Mutational analysis of a minibinder against nuclear transport factor 2

Target, nuclear transport factor 2: MDMLNPQFEEIGKEFVNHYFQCFNTGRNELAALYKDISMMSFENDQCRGTSQIIERLNKLPQTVVHKCLSLDIQPTPNNGILILVCGDIIIEENKPLKFCRTFHLCPLPSGGYFIFNDLFRFCIS

Starting minibinder: MTAEERIERIFRERPELKEMDDSLKNPDDRLIFRAFLRQMTDEERDRLIERYAANGGKNPMKLLSQ

A model of the two together, with the target as the first chain:
């Protein structure tokens, strides 16, 4: 356990804005944010590595809008960042569903971050 | 109560919703449909049942936009 990132909050906010904007404008480009060691849980489905993760995200319809209503960001050991997003997900023209999503970001040697863990769940009312 | 226990209770109390769920062949549609059912009030679930019957018992996913 080496260091805590003093700019964790700003980096986390920028990451969340980027992630959900790409979800709408170029969902396949999100592949660049994951690695073979990354894992995503989508409800009860557990995906490992970039290929499985992107395949799972593409099972959602093309039109998906996220409204991030609350955002919690904390530093983790080794300059990591933990993010909790809660809000509304709007799939096609349907009524909003409540969701939560957690990201654990780990630093890259080249600078920047990748998603090490990603947890998504439709909220239980 | 877990998400699975909650959906089972919903289906037990309103078997018409289970009929809708069974009609969905795409597992991703079923996942989304069940998410909606868990977040609806009982009044919204009853209205969904009424709309499904009025639509000839078809296309439950399209009724979620109403």
């Amino acid at each position: 356990m080496d260091m805590l990132n003093p700019q964790f909050e700003e980096i986390g906010k920028e990451f969340v804005n980027h992630y959900f904007q790409c979800f709408n404008t170029g969902r396949n480009e999100l592949a660049a944010l994951y690695k073979d060691i990354s894992m995503m849980s989508f409800e009860n489905d557990q995906c490992r590595g970039t290929s499985q993760i992107i395949e799972r995200l593409n099972k959602l319809p093309q039109t998906v809008v996220h409204k991030c209503l609350s955002l919690d960001i904390q530093p983790t050991p080794n300059n990591g960042i933990l993010i909790l997003v809660c809000g509304d997900i709007i799939i096609e023209e349907n009524k909003p569903l409540k969701f939560c999503r957690t990201f654990h970001l780990c630093p890259l040697p080249s600078g920047g971050y990748f998603i090490f863990n990603d947890l998504f769940r439709f909220c239980i009312s | 109560m877990t998400a699975e226990e909650r959906i089972e209770r919903i289906f037990r109390e309103r078997p018409e919703l289970k009929e809708m769920d069974d009609s969905l062949k795409n597992p991703d549609d079923r996942l989304i449909f069940r998410a909606f059912l868990r977040q609806m009030t009982d009044e919204e679930r009853d209205r969904l049942i009424e709309r499904y019957a009025a639509n000839g018992g078809k296309n439950p996913m399209k009724l979620l936009s109403q």

All structures and outcomes below were predicted computationally, and none was tested by experiment.

Step 1. The variant with phenylalanine 36 to glutamine and glutamine 39 to methionine was predicted to lose much of its affinity. In the starting binder, Phe36 lay against target Asn94, Lys95 and Leu97, while Gln39 hydrogen-bonded to the backbone of target Lys98 and Cys123. The variant could not be placed reliably, perhaps because it lacked the aromatic ring, the bonding amide at position 39, or both. The starting design remained the parent sequence.

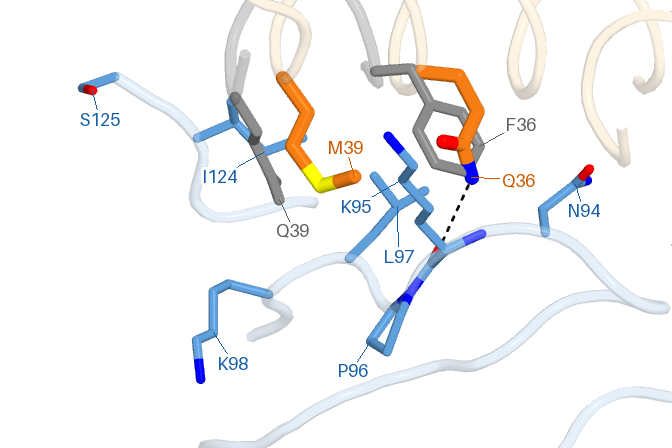
Phenylalanine 36 to glutamine and glutamine 39 to methionine near target Asn94, Leu97 and Lys98, with old side chains gray, new ones orange and target residues blue. In every panel, a dashed line is a polar contact in that particular model; the discussion ignores those that don't recur across predictions.

Step 2. Alanine 35 to arginine with phenylalanine 36 to alanine gave a far poorer predicted binder than the parent sequence. Binder Ala35 had faced target Leu97 and Phe122, a hydrophobic spot probably unsuited to a long, charged side chain. Removing the neighbouring ring may also have mattered. No dependable complex emerged, and the pair was dropped.

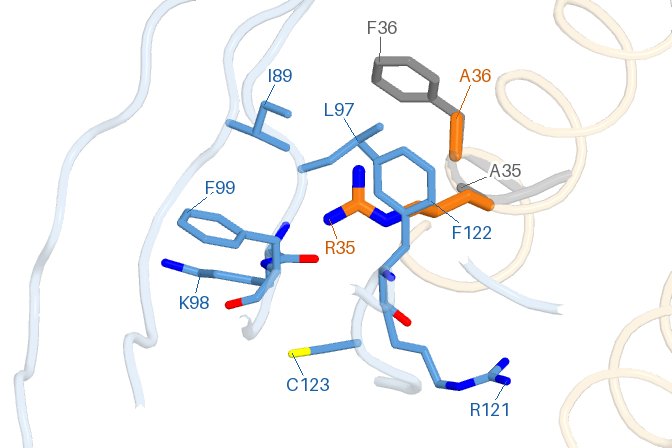
Alanine 35 to arginine and phenylalanine 36 to alanine, overlaid on the earlier pose near target Leu97 and Phe122.

Step 3. With leucine 31 to phenylalanine, the binder was predicted to hold the target far less firmly. Leu31 had rested on target Glu43 and Phe122, whereas the variant had no well-defined binding position. The rigid ring may have fitted this space poorly, and leucine was retained.

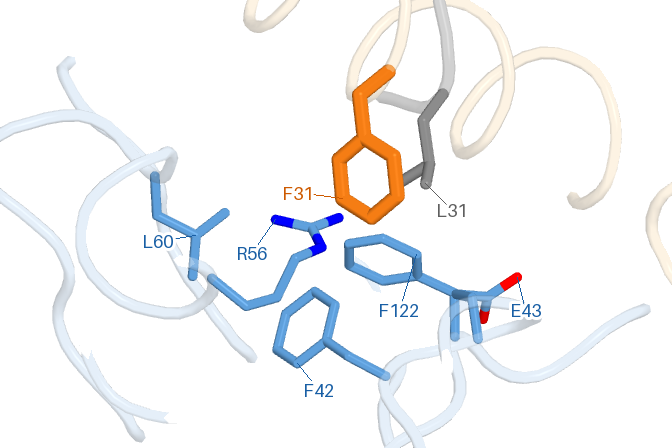
Leucine 31 to phenylalanine beside target Phe42, Glu43 and Phe122.

Step 4. For this binder, leucine 64 to methionine helped predicted binding. Leu64 had only grazed target Asn94 and Lys95; Met64 settled against Asn94 and formed a backbone-to-backbone hydrogen bond with Lys95. Binder Gln66 gained a similar bond to target Glu93. The benefit may have come from how the binder's C-terminal backbone was seated, and the variant became the parent sequence.

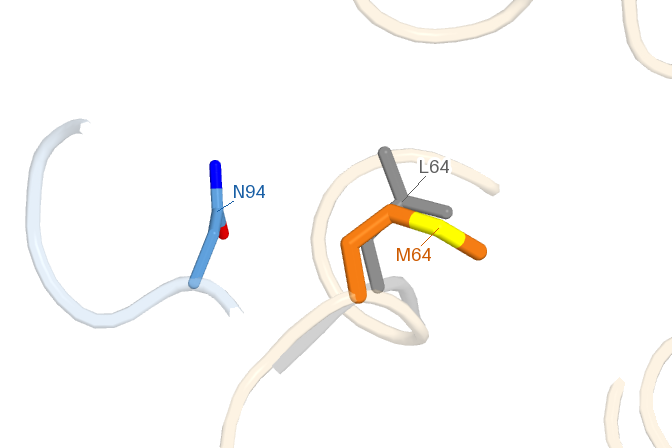
Leucine 64 to methionine next to target Asn94.

Step 5. Computed affinity stayed about level after leucine 31 to methionine and isoleucine 32 to glutamate. Met31 kept leucine's contacts with target Glu43 and Phe122 and reached Phe42, suggesting that a flexible chain fitted where a ring had not. Glu32 still touched target Ile91 and added a hydrogen bond to Asn94, while binder Arg6 met target Ile124. These additions brought no net advantage, and the parent sequence was kept.

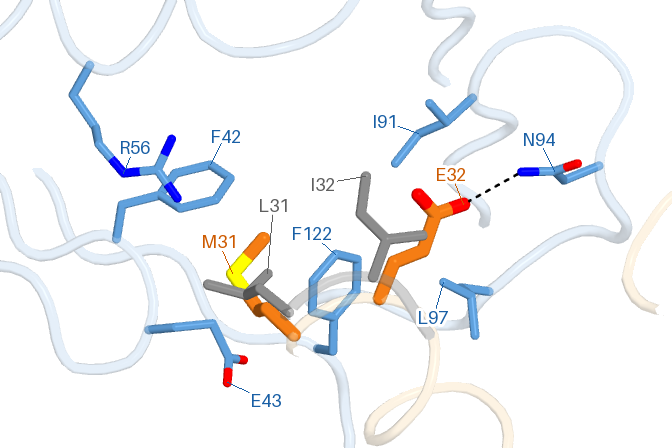
Leucine 31 to methionine and isoleucine 32 to glutamate among target Phe42, Ile91, Asn94 and Phe122.

Step 6. Against the target, the aspartate 28 to alanine variant was predicted to perform worse than the parent sequence. Ala28 touched target Lys59 and Leu60 but could not replace aspartate's salt bridge to Arg56, a likely cause of the decline. Despite some new contacts elsewhere, binder Leu31 also lost target Phe122, and binder Gln39 lost target Lys98. The mutation was discarded.

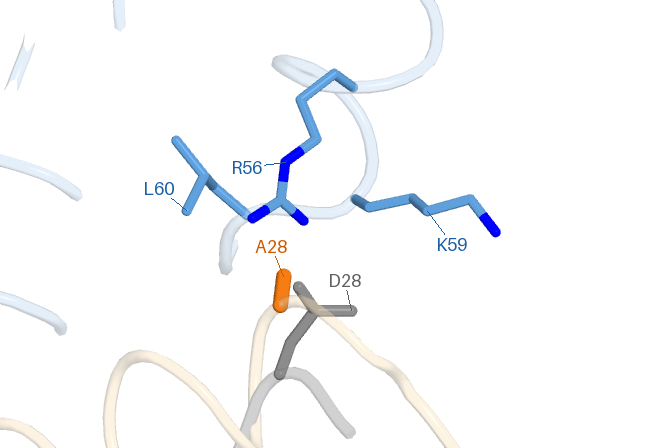
Aspartate 28 to alanine facing target Arg56, Lys59 and Leu60.

Step 7. The variant with glutamine 39 to isoleucine and glutamine 66 to methionine showed a large predicted loss of affinity. Isoleucine had no side-chain group to reproduce the hydrogen bonds of Gln39, while Gln66 had lain against target Lys95 and bonded through its backbone to Glu93. Without a trustworthy pose, the contribution of each mutation stayed unclear, and neither was kept.

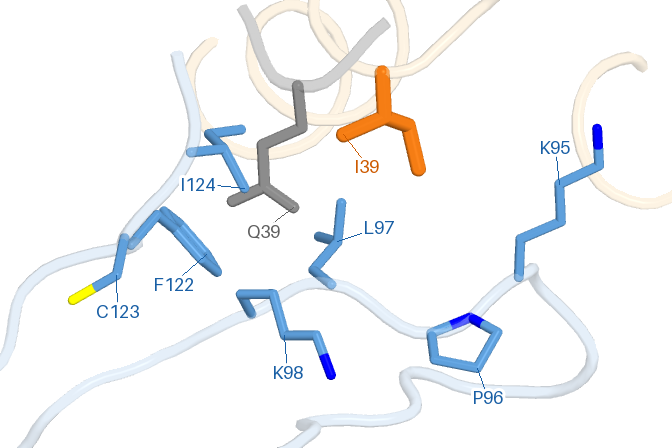
Glutamine 39 to isoleucine near target Leu97, Lys98 and Cys123.

Step 8. Serine 65 to phenylalanine yielded a binder expected to be much poorer than the parent sequence. Ser65, in the binder's terminal loop, had only brushed target Glu93, Asn94 and Lys95, and the variant's placement was uncertain. Such slight contacts did not explain so large a loss, although a bulky ring may have suited this polar loop badly. Serine stayed.

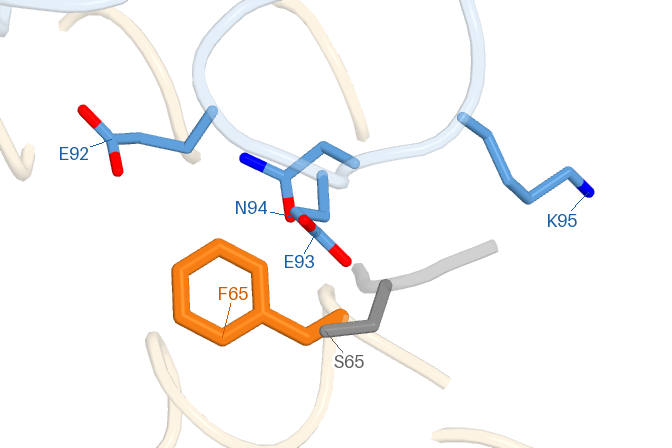
Serine 65 to phenylalanine alongside target Glu93, Asn94 and Lys95.

Step 9. With aspartate 28 to tryptophan and phenylalanine 36 to tryptophan, the modelled binder held the target much less firmly. Trp28 spread over target Met40, Phe42, Arg56, Lys59 and Leu60 and hydrogen-bonded to Asp45, and Trp36 bonded to the backbone of target Lys95. However, the Arg56 salt bridge disappeared, binder Leu31 left target Glu43 and Phe122, and binder Gln39 exchanged its bond to target Lys98 for one to Pro96. The large rings apparently displaced more useful interactions than they added, and both were rejected.

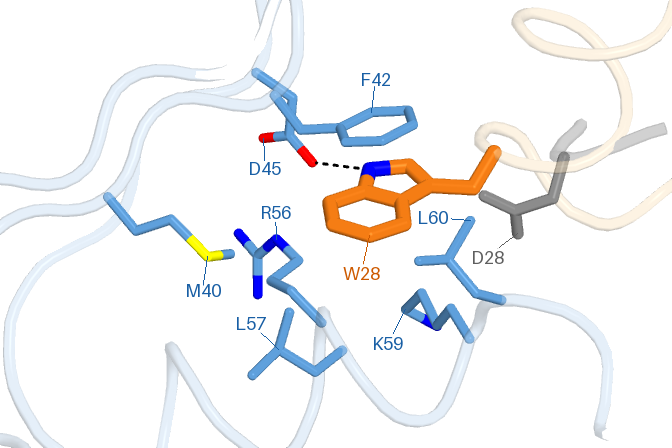
Aspartate 28 to tryptophan among target Met40, Phe42, Asp45 and Arg56.

Step 10. Phenylalanine 36 to histidine with methionine 64 to leucine helped predicted binding. His36 kept the ring's contacts with target Lys95 and Leu97 but not Asn94, and Leu64 preserved the interactions of Met64, which therefore did not require methionine. Binder Ser65 gained contact with target Glu93, and binder Arg38 lost its salt bridge to target Glu43. Binder Arg51 no longer sat near target Lys95, possibly easing charge repulsion. This variant became the parent sequence; it differed from the starting design only by His36, which thus accounted for the gain over that design.

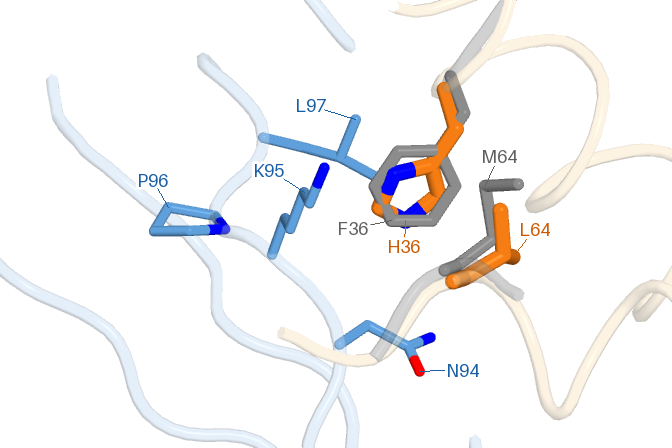
Phenylalanine 36 to histidine and methionine 64 to leucine around target Asn94, Lys95 and Leu97.

Step 11. Computed affinity fell sharply after alanine 35 to tyrosine and serine 65 to tyrosine. Ala35 had fitted against target Leu97 and Phe122, and Ser65 against target Glu93. No credible binding arrangement was found, as in the earlier steps that enlarged either residue. Crowding at one or both sites was plausible, and the parent sequence stood.

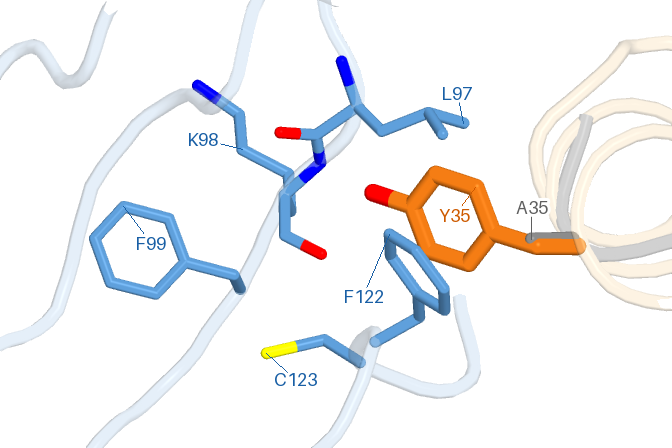
Alanine 35 to tyrosine, superimposed on the earlier pose near target Leu97, Phe99 and Phe122.

Step 12. The threonine 41 to serine variant was predicted to perform on par with the parent sequence. Neither residue made persistent contact with the target from this binder loop, consistent with the small effect of removing a methyl group. The mutation was not carried forward.

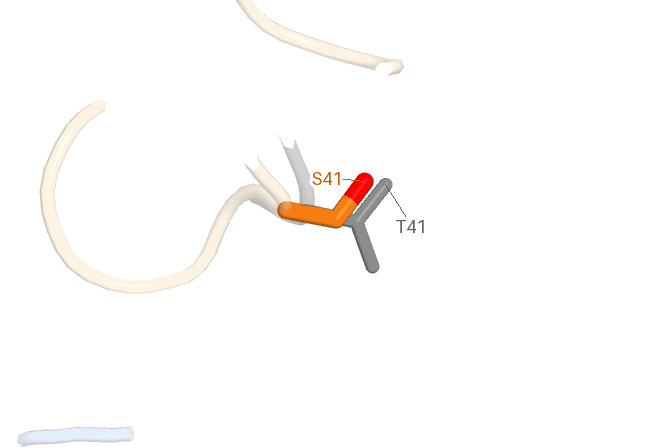
Threonine 41 to serine, with no target residue near enough to be drawn.

Step 13. The variant with glutamine 39 to arginine and leucine 64 to valine was expected to lose a great deal of affinity. Arginine may have been too long to reproduce the bonds of Gln39 to the target backbone, and the shorter, branched valine may have disturbed the fit at target Asn94 and Lys95. The complex was too uncertain to distinguish these possibilities, and both mutations were dropped.

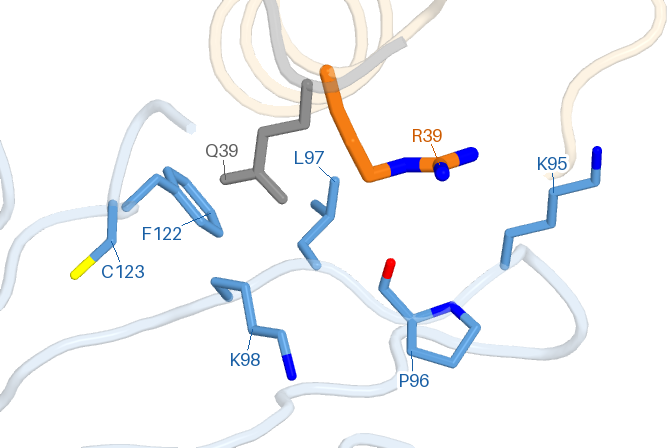
Glutamine 39 to arginine near target Leu97, Lys98 and Cys123.

Step 14. Isoleucine 32 to tyrosine with glutamine 39 to asparagine produced a far poorer predicted binder. Ile32 had contacted target Ile91, and tyrosine added bulk and a hydroxyl there. Asparagine kept an amide at position 39 but perhaps lacked the reach to bond with target Lys98 and Cys123. The variant had no reliable pose and was set aside.

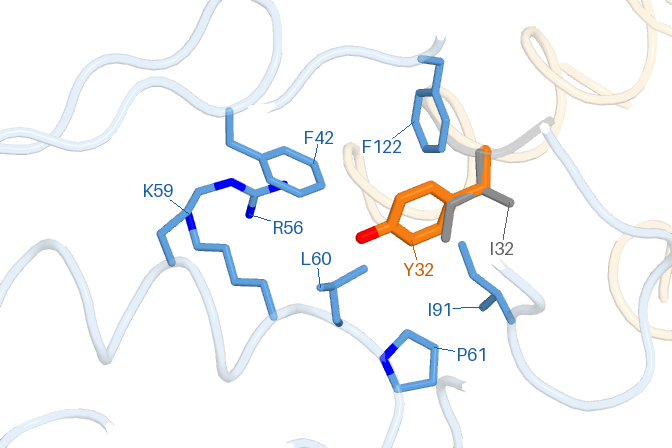
Isoleucine 32 to tyrosine beside target Leu60, Pro61 and Ile91.

Step 15. With arginine 6 to alanine and glutamine 39 to methionine, the binder's predicted hold was far weaker. Arg6, in the first helix, had leaned on target Ser125, and methionine offered roughly glutamine's length without its amide. The binder again could not be positioned with confidence, as in every step that replaced Gln39, and the parent sequence was unchanged.

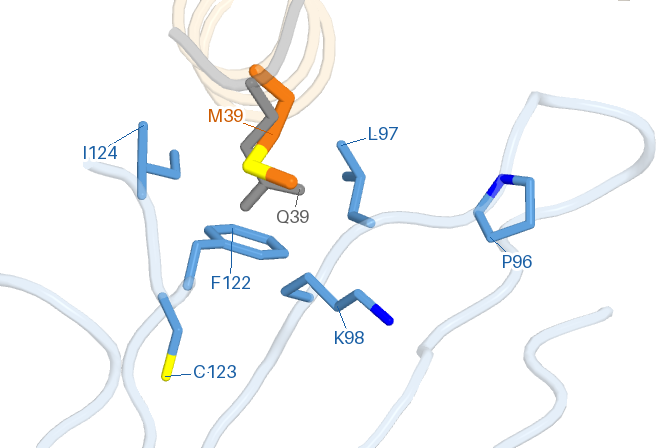
Glutamine 39 to methionine near target Lys98, Cys123 and Ile124.

Step 16. Arginine 6 to leucine with lysine 18 to arginine helped predicted binding. Leu6 traded arginine's contact with target Ser125 for hydrophobic packing against Ile124. Binder Arg38 gained a hydrogen bond to the Ile124 backbone, and binder Gln39 reached Ser125. Neither residue at binder position 18 steadily touched the target, making Leu6 the likelier contributor, although it was not tested alone. Both mutations entered the parent sequence.

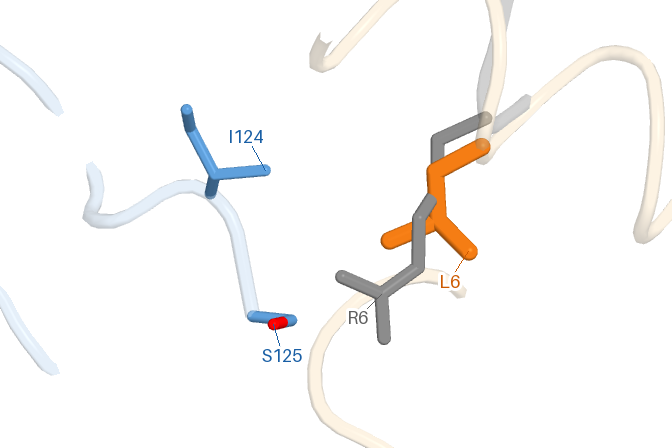
Arginine 6 to leucine next to target Ile124 and Ser125.

Step 17. Computed affinity was essentially unchanged by isoleucine 32 to phenylalanine. Phe32 retained contact with target Ile91 and extended to Leu60, Pro61 and Phe122. Meanwhile, binder Asp28 lost contact with target Lys59, as did binder Ser65 with target Glu93, which may have offset the broader packing. Isoleucine was kept.

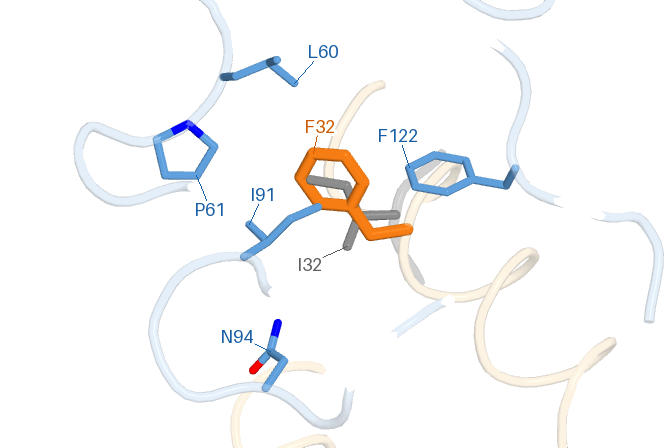
Isoleucine 32 to phenylalanine among target Leu60, Pro61, Ile91 and Phe122.

The best design came from step 16. It differed from the start by Leu6, Arg18 and His36, was predicted to bind far better, and had a confidently modelled interface.

Final minibinder: MTAEELIERIFRERPELREMDDSLKNPDDRLIFRAHLRQMTDEERDRLIERYAANGGKNPMKLLSQ

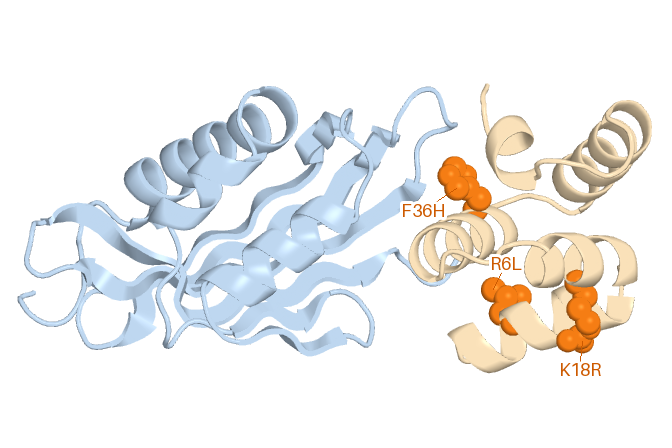
The final complex, with the target pale blue, the binder pale orange and side chains that differ from the start as orange spheres.

Overall, the predictions favored an interface carried by the binder's third helix. Position 28 called for a carboxylate to pair with target Arg56, and position 31 for a non-aromatic hydrophobic chain near target Phe42 and Phe122. Alanine suited position 35, against target Leu97 and Phe122, and histidine was preferred at 36, beside target Lys95 and Leu97. Glutamine at 39 appeared to supply the reach and amide needed for the backbone of target Lys98 and Cys123, although it was never replaced alone. Position 32, over target Ile91, was more permissive, accepting phenylalanine or, alongside Met31, glutamate.

At the edges, the predictions favored a design with binder Leu6 on target Ile124, binder Arg38 bonded to the target's C-terminal backbone, and the backbone of binder residues 64 and 66 paired with target Lys95 and Glu93. They argued against removing the charge of Asp28 or placing phenylalanine at binder position 31 or 65. On the weaker evidence of paired mutations, they also disfavored replacing Gln39, enlarging Ala35 or introducing tryptophans at 28 and 36. Added contacts did not by themselves improve predicted binding, particularly when they came at the expense of existing polar bonds.